The target is the Mop domain of the molybdenum import ATP-binding protein ModC from Mesorhizobium japonicum: GLSALNILPGTIVAISPGEGPAVEVGIDCNGATVLARITEQSRQALELRLGGNVFAVVKTVSFDRAN

The starting binder is an antibody Fv with a heavy chain (HC) and a light chain (LC): VH: QVQLQQSGPRLVRPSQTLSLTCAISGDSITKYSDAWSWIRQSPSRGLEWLGRTAFEGRWRNDYAVSVKSRITVNPDTSRNQFTLQLNSVTPEDTALYYCAREDYKGNSGFFDYWGQGTLVTVSS VL: QSALTQPASVSGSPGQSITISCTGTSSDIGGRNGVSWYQQHPDKAPKVLLYDNSKRPSGVSSRFSGSKSGNTASLTISGLQAEDQADYHCSSLNSNYNQVFGGGTKLTVL

Predicted starting complex, target first:
């Protein structure tokens, strides 16, 4: 379906190792946690760290509720 | 429950190295949302953050500009503890020293658990 | 000397509300990282009251509330009680990933 890109400000609240070269980065976006999986090489190149401010780009699908 | 237990000498001579240890129970020093900090307090300067170590897939250290040339914070995963080393101390380093957990799940890092404090006097 | 500025002292009577301010530069307190507040009774370690500007840890009374606007954060204590007499400190993670503290505020309950 059609969706809008949402650019949400976020703060990195966790950085944990994943399988193989993967690293899981937890990002708090106004109380909602977004998980990103990237390589350790990418994490270092982007200088992602605890307390770092980032923008999370999320795709959303809208629908009406019968409420 | 998380507890931080400090140890180390309370009297240090000028020009020597101040060394303190913080032992962690009820939590792991490698927890991915936490950092481990040293903070000191004196009547003239109030609370002053000195530095941290954090396990972010690998160890990362950050130090306050005021002490950056003299400080080291070292984790010890096998003993679940971390140390402060402050080189070349002067009487201005006399203070009450705390270790603290810096919890990042609250978005900005805040100190939710503190050690009991160690008053260190630097005097000849 | 302290990166963040707090009033040196404030006072209030039981039942009143008081507010303590915490102000700094945009690089020290004006970013997206929230302010935390600590209560410290004599001869005790500080205890966190608020984090991320306004969030309370479990066990902290709802009489403590907070906010931040621009470069100024505020701690409000409503329904002041005798045990609120203590020192209060604000803290922020600055743009260089250093934690910076205010100079502290002594609250006297009259």
């Amino acid at each position: 379906g059609l969706s809008a890109l949402n650019i949400l400000p976020g703060t990195i609240v966790a950085i944990s190792p994943g399988e193989g070269p993967a690293v899981e980065v937890g990002i708090d976006c106004n109380g909602a946690t977004v998980l990103a999986r990237i390589t350790e090489q990418s994490r270092q190149a982007l200088e992602l760290r605890l307390g770092g401010n980032v923008f999370a780009v999320v795709k959303t699908v809208s629908f009406d509720r019968a409420n | 429950q998380v507890q931080l237990q400090q140890s180390g000498p309370r009297l240090v001579r000028p020009s020597q190295t101040l060394s303190l240890t913080c032992a962690i129970s009820g939590d792991s020093i490698t927890k991915y949302s936490d950092a481990w900090s040293w903070i000191r307090q004196s009547p003239s300067r109030g609370l002053e953050w000195l530095g941290r170590t954090a396990f972010e897939g690998r160890w990362r250290n950050d130090y306050a500009v005021s002490v950056k040339s003299r400080i080291t914070v070292n984790p010890d995963t096998s003993r679940n503890q971390f140390t402060l080393q402050l080189n070349s101390v002067t009487p201005e380093d006399t203070a009450l020293y705390y270790c603290a957990r810096e919890d990042y799940k609250g978005n900005s890092g805040f100190f939710d658990y503190w050690g009991q404090g160690t008053l260190v006097t630097v005097s000849s | 000397q302290s990166a963040l500025t707090q009033p040196a002292s404030v006072s209030g009577s039981p039942g009143q509300s008081i507010t303590i301010s915490c102000t700094g530069t945009s690089s020290d307190i004006g970013g997206r990282n929230g302010v935390s507040w600590y209560q410290q009774h004599p001869d005790k370690a500080p205890k966190v009251l608020l984090y991320d500007n306004s969030k309370r840890p479990s066990g902290v009374s709802s009489r403590f509330s907070g906010s931040k606007s621009g470069n100024t954060a505020s701690l409000t204590i409503s329904g002041l009680q005798a045990e609120d007499q203590a020192d209060y400190h604000c803290s922020s993670l600055n743009s260089n990933y250093n934690q910076v503290f205010g100079g502290g505020t002594k609250l006297t309950v009259l």

The site comprises target strand residues between Pro9 and Asp28, helical Glu40, Arg43 and Gln44, and the stretch from Leu48 to Asn53. Numbering is sequential along each chain, and residues without HC or LC belong to the target. Nothing here is measured: both the structures and the effect of each substitution are computed. Each variant is built on, and compared with, the best design so far, the incumbent, and only improvements are carried forward.

For the HC Tyr32→Asp and HC Glu56→Ala variant, predicted binding deteriorates sharply. Both original side chains lie against Ile15, and the glutamate also hydrogen-bonds to the Leu50 backbone. The variant has no reliable pose, and neither substitution can be blamed separately.

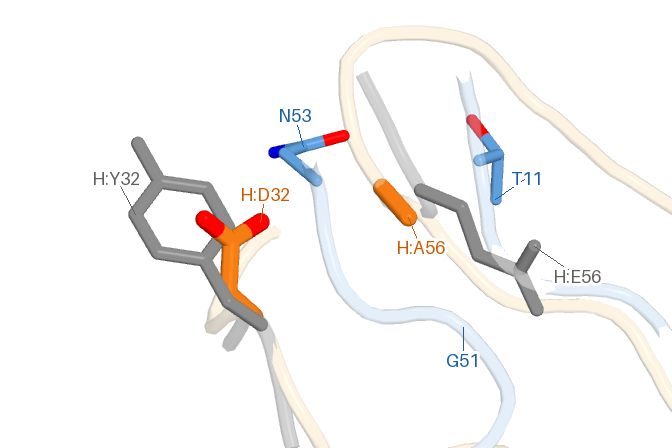
HC Tyr32→Asp and HC Glu56→Ala, with the old binder overlaid on the new pose, old side chains gray, new ones orange, and target Thr11, Gly51 and Asn53 blue. Here and below, any dashes link polar atoms that lie close in one sampled model; only those that persist from model to model count as bonds in the text.

With HC Asn107→Arg and LC Asn94→Asp, predicted binding goes down. HC Asn107 hydrogen-bonds to Thr11, whereas LC Asn94 has no stable contact. The new pose is too uncertain to reveal a cause.

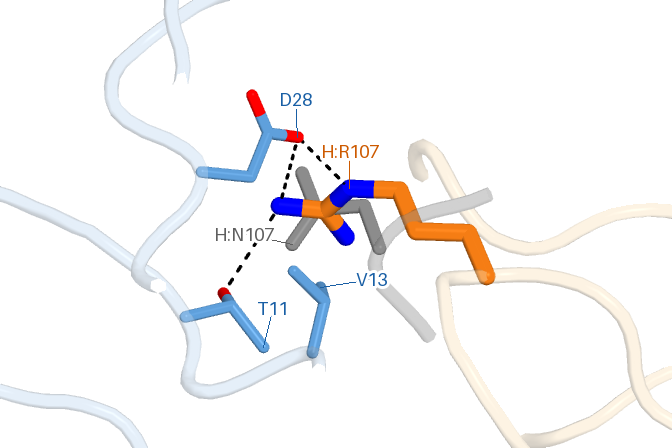
HC Asn107→Arg with target Thr11, Val13 and Asp28.

HC Tyr32→Asn with HC Asn107→Arg yields a binder predicted to equal the incumbent. HC Asn32 keeps the main-chain hydrogen bond to Ile15 but leaves Pro17, while the long, positive arginine reaches Asp28 to form a salt bridge. Gains and losses may cancel.

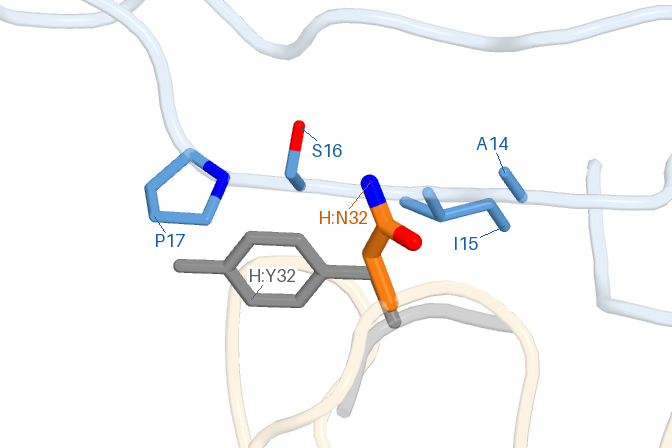
HC Tyr32→Asn with target Ala14 to Pro17.

With HC Arg58→Lys and HC Arg60→Trp, the modelled binder appears to hold less tightly. The lysine touches Gln44 without the former hydrogen bond, and the tryptophan lies against Glu47 and Arg49. Lost hydrogen bonds, including that from HC Tyr32 to Ile15, may outweigh any relief of repulsion near Arg43 and Arg49.

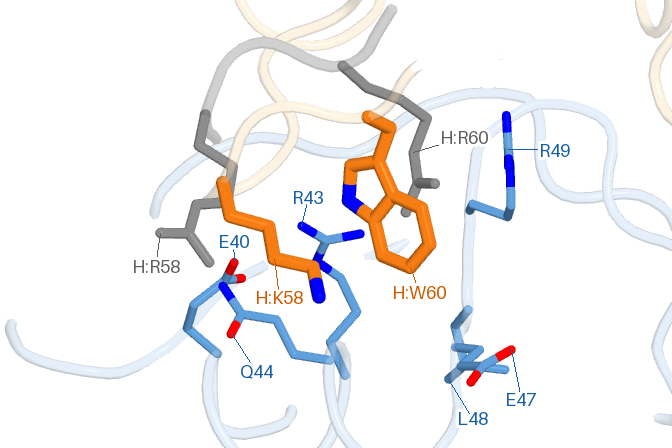
HC Arg58→Lys and HC Arg60→Trp with target Arg43, Gln44, Glu47 and Arg49.

For the HC Glu56→Phe and HC Arg60→Tyr variant, computed binding deteriorates greatly. Aromatic rings replace two charged side chains that touch Arg49, and no dependable pose emerges. Phenylalanine cannot reproduce the glutamate's hydrogen bond to Leu50, which may contribute.

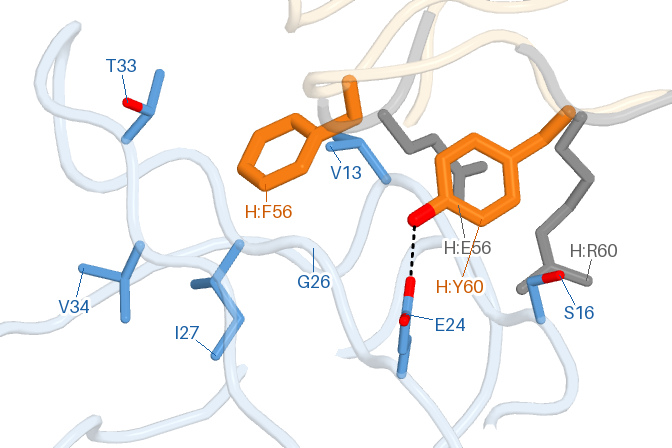
HC Glu56→Phe and HC Arg60→Tyr, old binder overlaid on the new pose, with target Val13, Ser16 and Glu24.

With HC Glu56→Asp and HC Arg60→Gln, predicted binding stays about level. The shorter acid loses Leu50 but keeps Ile15 and pairs with Arg43, which the glutamine only grazes. Retaining a negative charge here plausibly suits the target's nearby arginines.

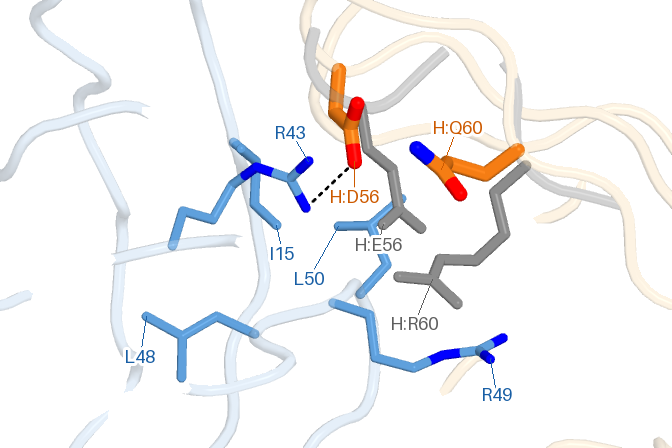
HC Glu56→Asp and HC Arg60→Gln with target Ile15, Arg43, Arg49 and Leu50.

HC Arg58→Lys with HC Asn107→Arg yields much the same expected affinity as the incumbent. The lysine trades a hydrogen bond to Gln44 for contact with Glu40. The new arginine again pairs with Asp28 in place of a hydrogen bond to Thr11, perhaps an even exchange.

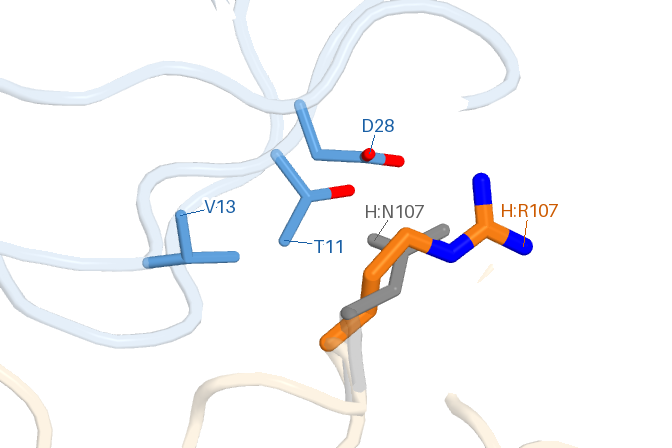
HC Asn107→Arg with target Thr11, Val13 and Asp28.

With HC Phe55→Trp, the binder is predicted to bind less tightly. Either ring only brushes Ile15, but the hydrogen bonds from HC Tyr32 to Ile15 and HC Asn107 to Thr11 disappear. The extra bulk may disturb how neighbouring loops sit.

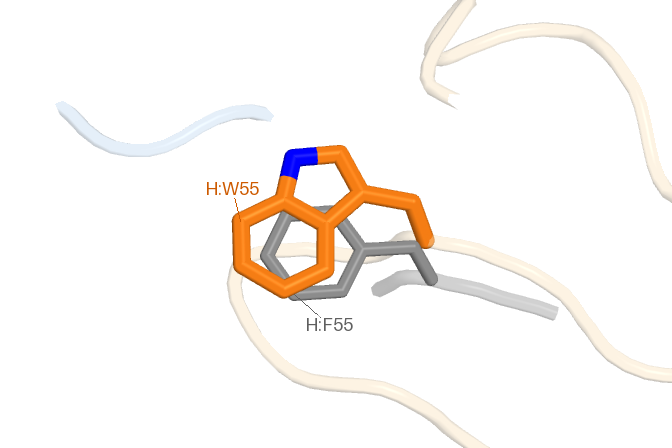
HC Phe55→Trp, with no target residue near enough to draw.

For the HC Tyr32→Ser variant, predicted binding improves slightly, making it the incumbent. Serine retains contact with Ser16 and the main-chain bond to Ile15, while HC Phe55 takes over Pro17. Pairing with this target strand therefore seems not to need an aromatic side chain.

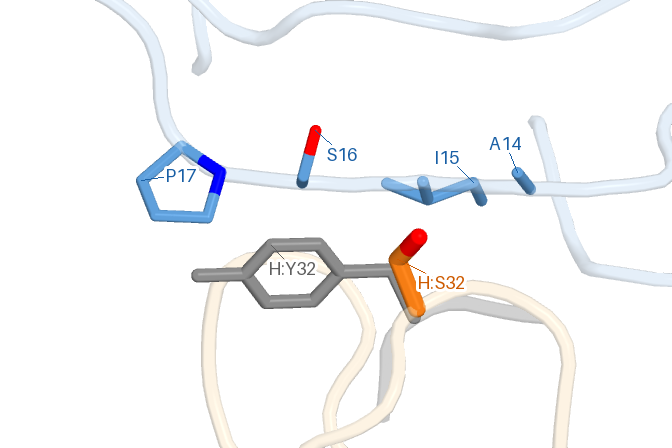
HC Tyr32→Ser with target Ala14 to Pro17.

With HC Arg58→Lys and HC Arg60→Glu, computed binding falls steeply. In the incumbent, HC Arg58 pairs with Glu40, and HC Arg60 sits near Arg43 and Arg49. An acid might seem a better neighbour for those arginines, but the variant lacks a trustworthy pose, leaving the loss unexplained.

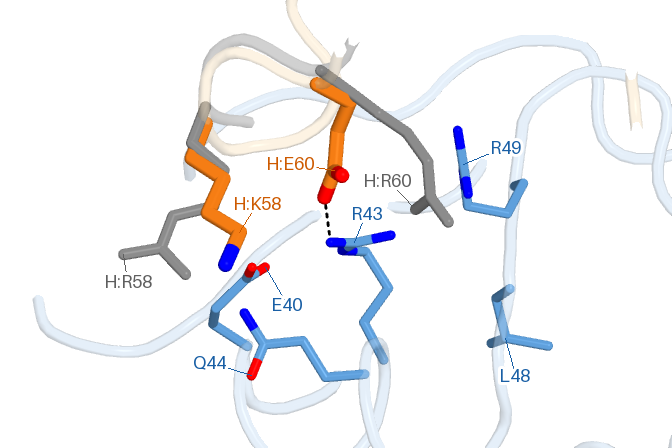
HC Arg58→Lys and HC Arg60→Glu with target Glu40, Arg43 and Arg49.

LC Tyr97→Gln yields a looser predicted binder. Glutamine still touches Arg49 and adds a hydrogen bond to the Leu50 backbone, but gives up Gly52. A flat ring probably covers the exposed glycine backbone better than a flexible amide does.

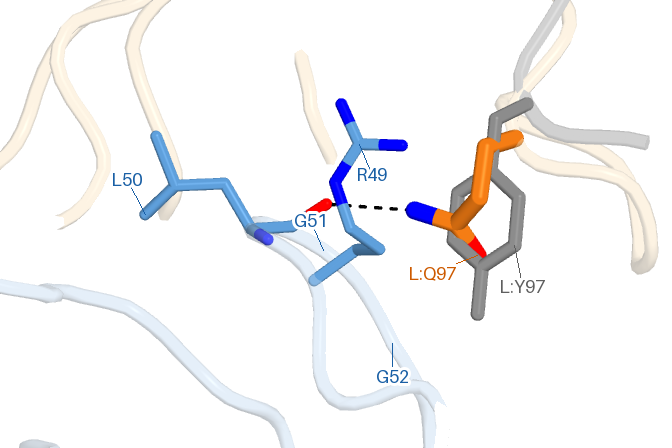
LC Tyr97→Gln with target Arg49 to Gly52.

With HC Gly57→Val, the modelled binder appears to bind about as tightly as before. Glycine merely skims Ile15 to Pro17, whereas valine rests against Pro17, Val23 and Glu40. HC Glu56 gains bonds to Arg43, but HC Arg58 loses its salt bridge to Glu40, possibly offsetting the gains.

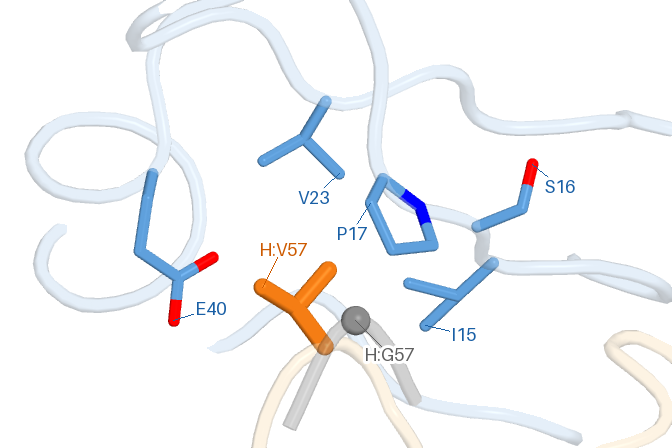
HC Gly57→Val with target Pro17, Val23 and Glu40.

For the HC Ser33→Asn and HC Asp34→Val variant, predicted binding improves slightly, and both substitutions are kept. Asparagine makes fuller contact with Ala14, while valine, like the aspartate, scarcely reaches Leu50. Either the added contact or the removed charge could be responsible.

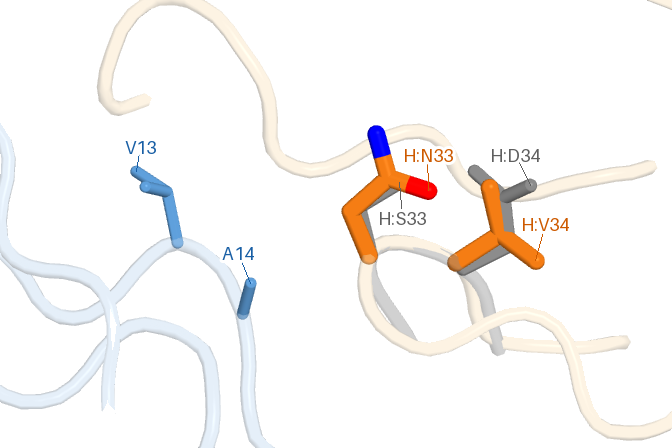
HC Ser33→Asn and HC Asp34→Val with target Val13 and Ala14.

With HC Val34→Ala and HC Gly57→Val, computed binding goes up, giving a new incumbent. The alanine remains marginal to Leu50. HC Val57 meets Val23 and Glu40, and the HC Glu56 backbone bonds to Arg43, this time with no salt bridge lost. Since this valine was neutral earlier, any benefit from it seems to depend on context.

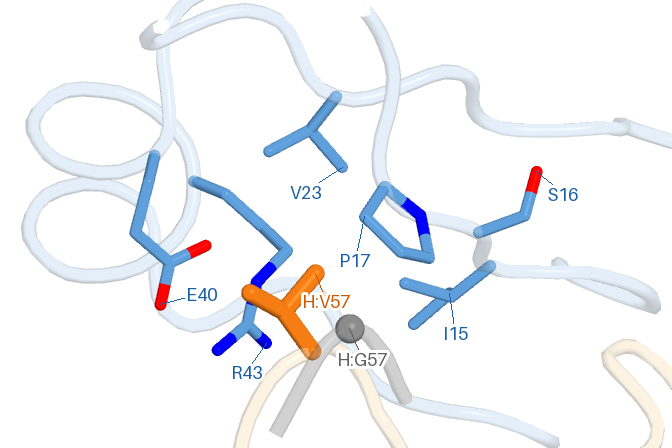
HC Gly57→Val with target Val23, Glu40 and Arg43.

HC Phe55→Tyr with HC Val57→Gly yields a weaker predicted binder. The ring still lies on Pro17, but glycine abandons Val23 and Glu40, and the backbone bond to Arg43 goes. This suggests a role for the valine, although the added hydroxyl may also matter.

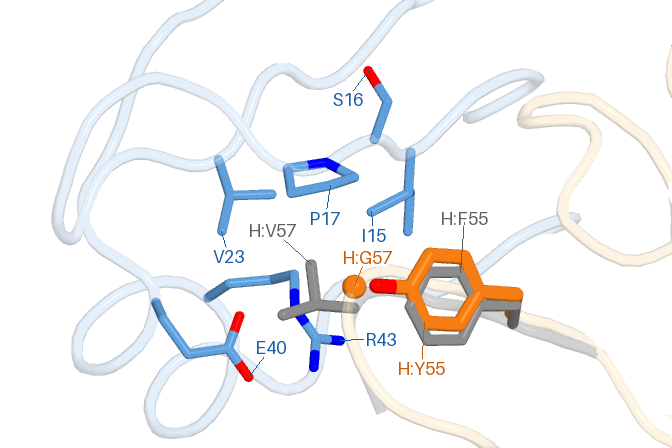
HC Phe55→Tyr and HC Val57→Gly with target Pro17, Val23, Glu40 and Arg43.

With LC Arg32→Val, the binder is expected to bind far less tightly. The arginine lies against Asn53 and hydrogen-bonds to the backbone of Gly10 and Val54. Valine has neither the reach nor the donor groups, which may be why no credible pose remains.

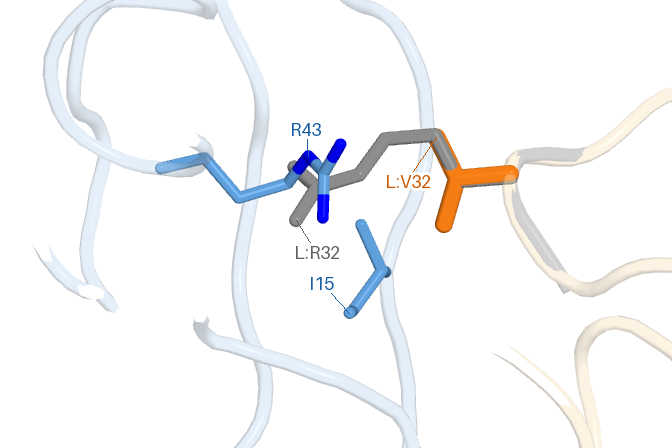
LC Arg32→Val, old binder overlaid on the new pose, with target Ile15 and Arg43.

For the HC Ala34→Val and HC Asn107→Arg variant, predicted binding improves, and both are carried forward. The valine only grazes Leu50, as alanine does, and the arginine replaces a hydrogen bond to Thr11 with glancing contact at Thr11 and Asp28. These contacts do not explain the gain.

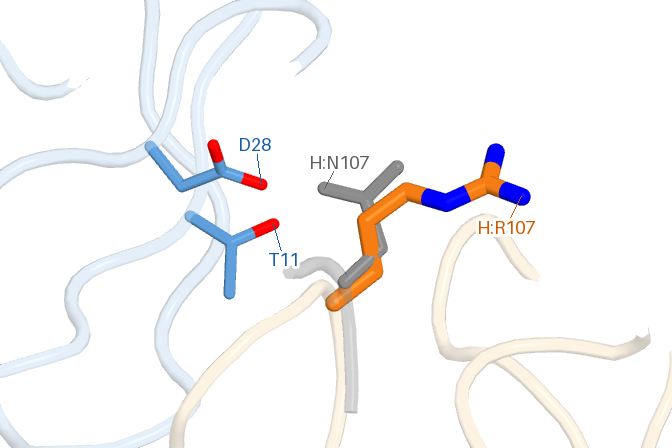
HC Asn107→Arg with target Thr11 and Asp28.

With HC Asp103→Leu, modelled binding goes up, and the variant becomes the incumbent. Neither side chain contacts the target consistently, so the effect may be indirect, perhaps through the shape or charge of the CDR-H3 loop.

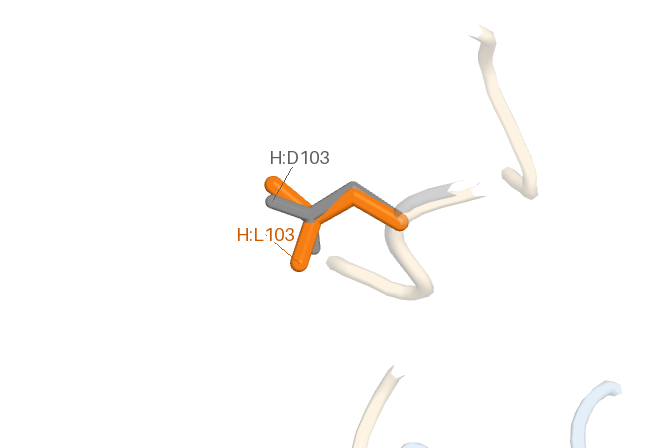
HC Asp103→Leu, with no target residue near enough to draw.

HC Glu56→Leu yields a far looser predicted binder. The glutamate lies against Ile15, Arg49 and Leu50, pairs with Arg43 and hydrogen-bonds to the Leu50 backbone. Leucine offers similar bulk but gives no reliable pose, suggesting that the carboxylate is what matters.

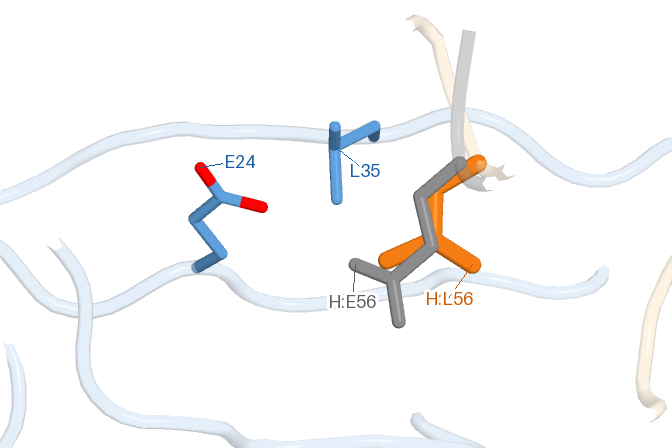
HC Glu56→Leu, old binder overlaid on the new pose, with target Glu24 and Leu35.

The best design is thus the HC Asp103→Leu variant, predicted to bind far better than the start. It also carries HC Tyr32→Ser, HC Ser33→Asn, HC Asp34→Val, HC Gly57→Val and HC Asn107→Arg, with LC unchanged.

Its sequence is: VH: QVQLQQSGPRLVRPSQTLSLTCAISGDSITKSNVAWSWIRQSPSRGLEWLGRTAFEVRWRNDYAVSVKSRITVNPDTSRNQFTLQLNSVTPEDTALYYCARELYKGRSGFFDYWGQGTLVTVSS VL: QSALTQPASVSGSPGQSITISCTGTSSDIGGRNGVSWYQQHPDKAPKVLLYDNSKRPSGVSSRFSGSKSGNTASLTISGLQAEDQADYHCSSLNSNYNQVFGGGTKLTVL

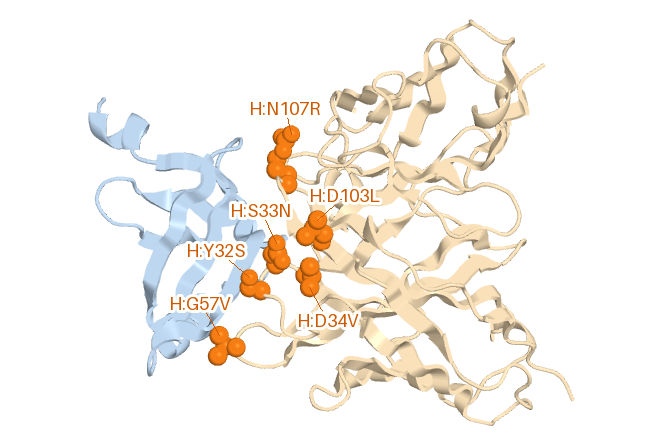
The final complex, with the target pale blue, the binder pale orange and side chains that differ from the start as orange spheres.

Against this target, the predictions favor two polar anchors: an acid at HC 56, facing Arg43 and the Leu50 backbone, and a long hydrogen-bond donor, arginine, at LC 32, beside Thr11 and Asn53. They also favor tyrosine at LC 97 over Arg49 and Gly52, phenylalanine at HC 55 against Pro17, and, slightly, a small serine at HC 32 along Ile15. HC Tyr104 on Val13 and Leu50, and HC Asp62 paired with Arg49, also form part of the interface but remain untested.

Leucine is preferred to aspartate at HC 103 despite lacking steady contact, whereas HC Asn33, HC Val34, HC Val57 and HC Arg107 are favored only in combinations. The changes to avoid are nonpolar replacements of either anchor, tryptophan at HC 55 and glutamine at LC 97. Replacing HC Arg58 and HC Arg60 together is also disfavored in both pairings tried, even though HC Arg60 sits among like charges.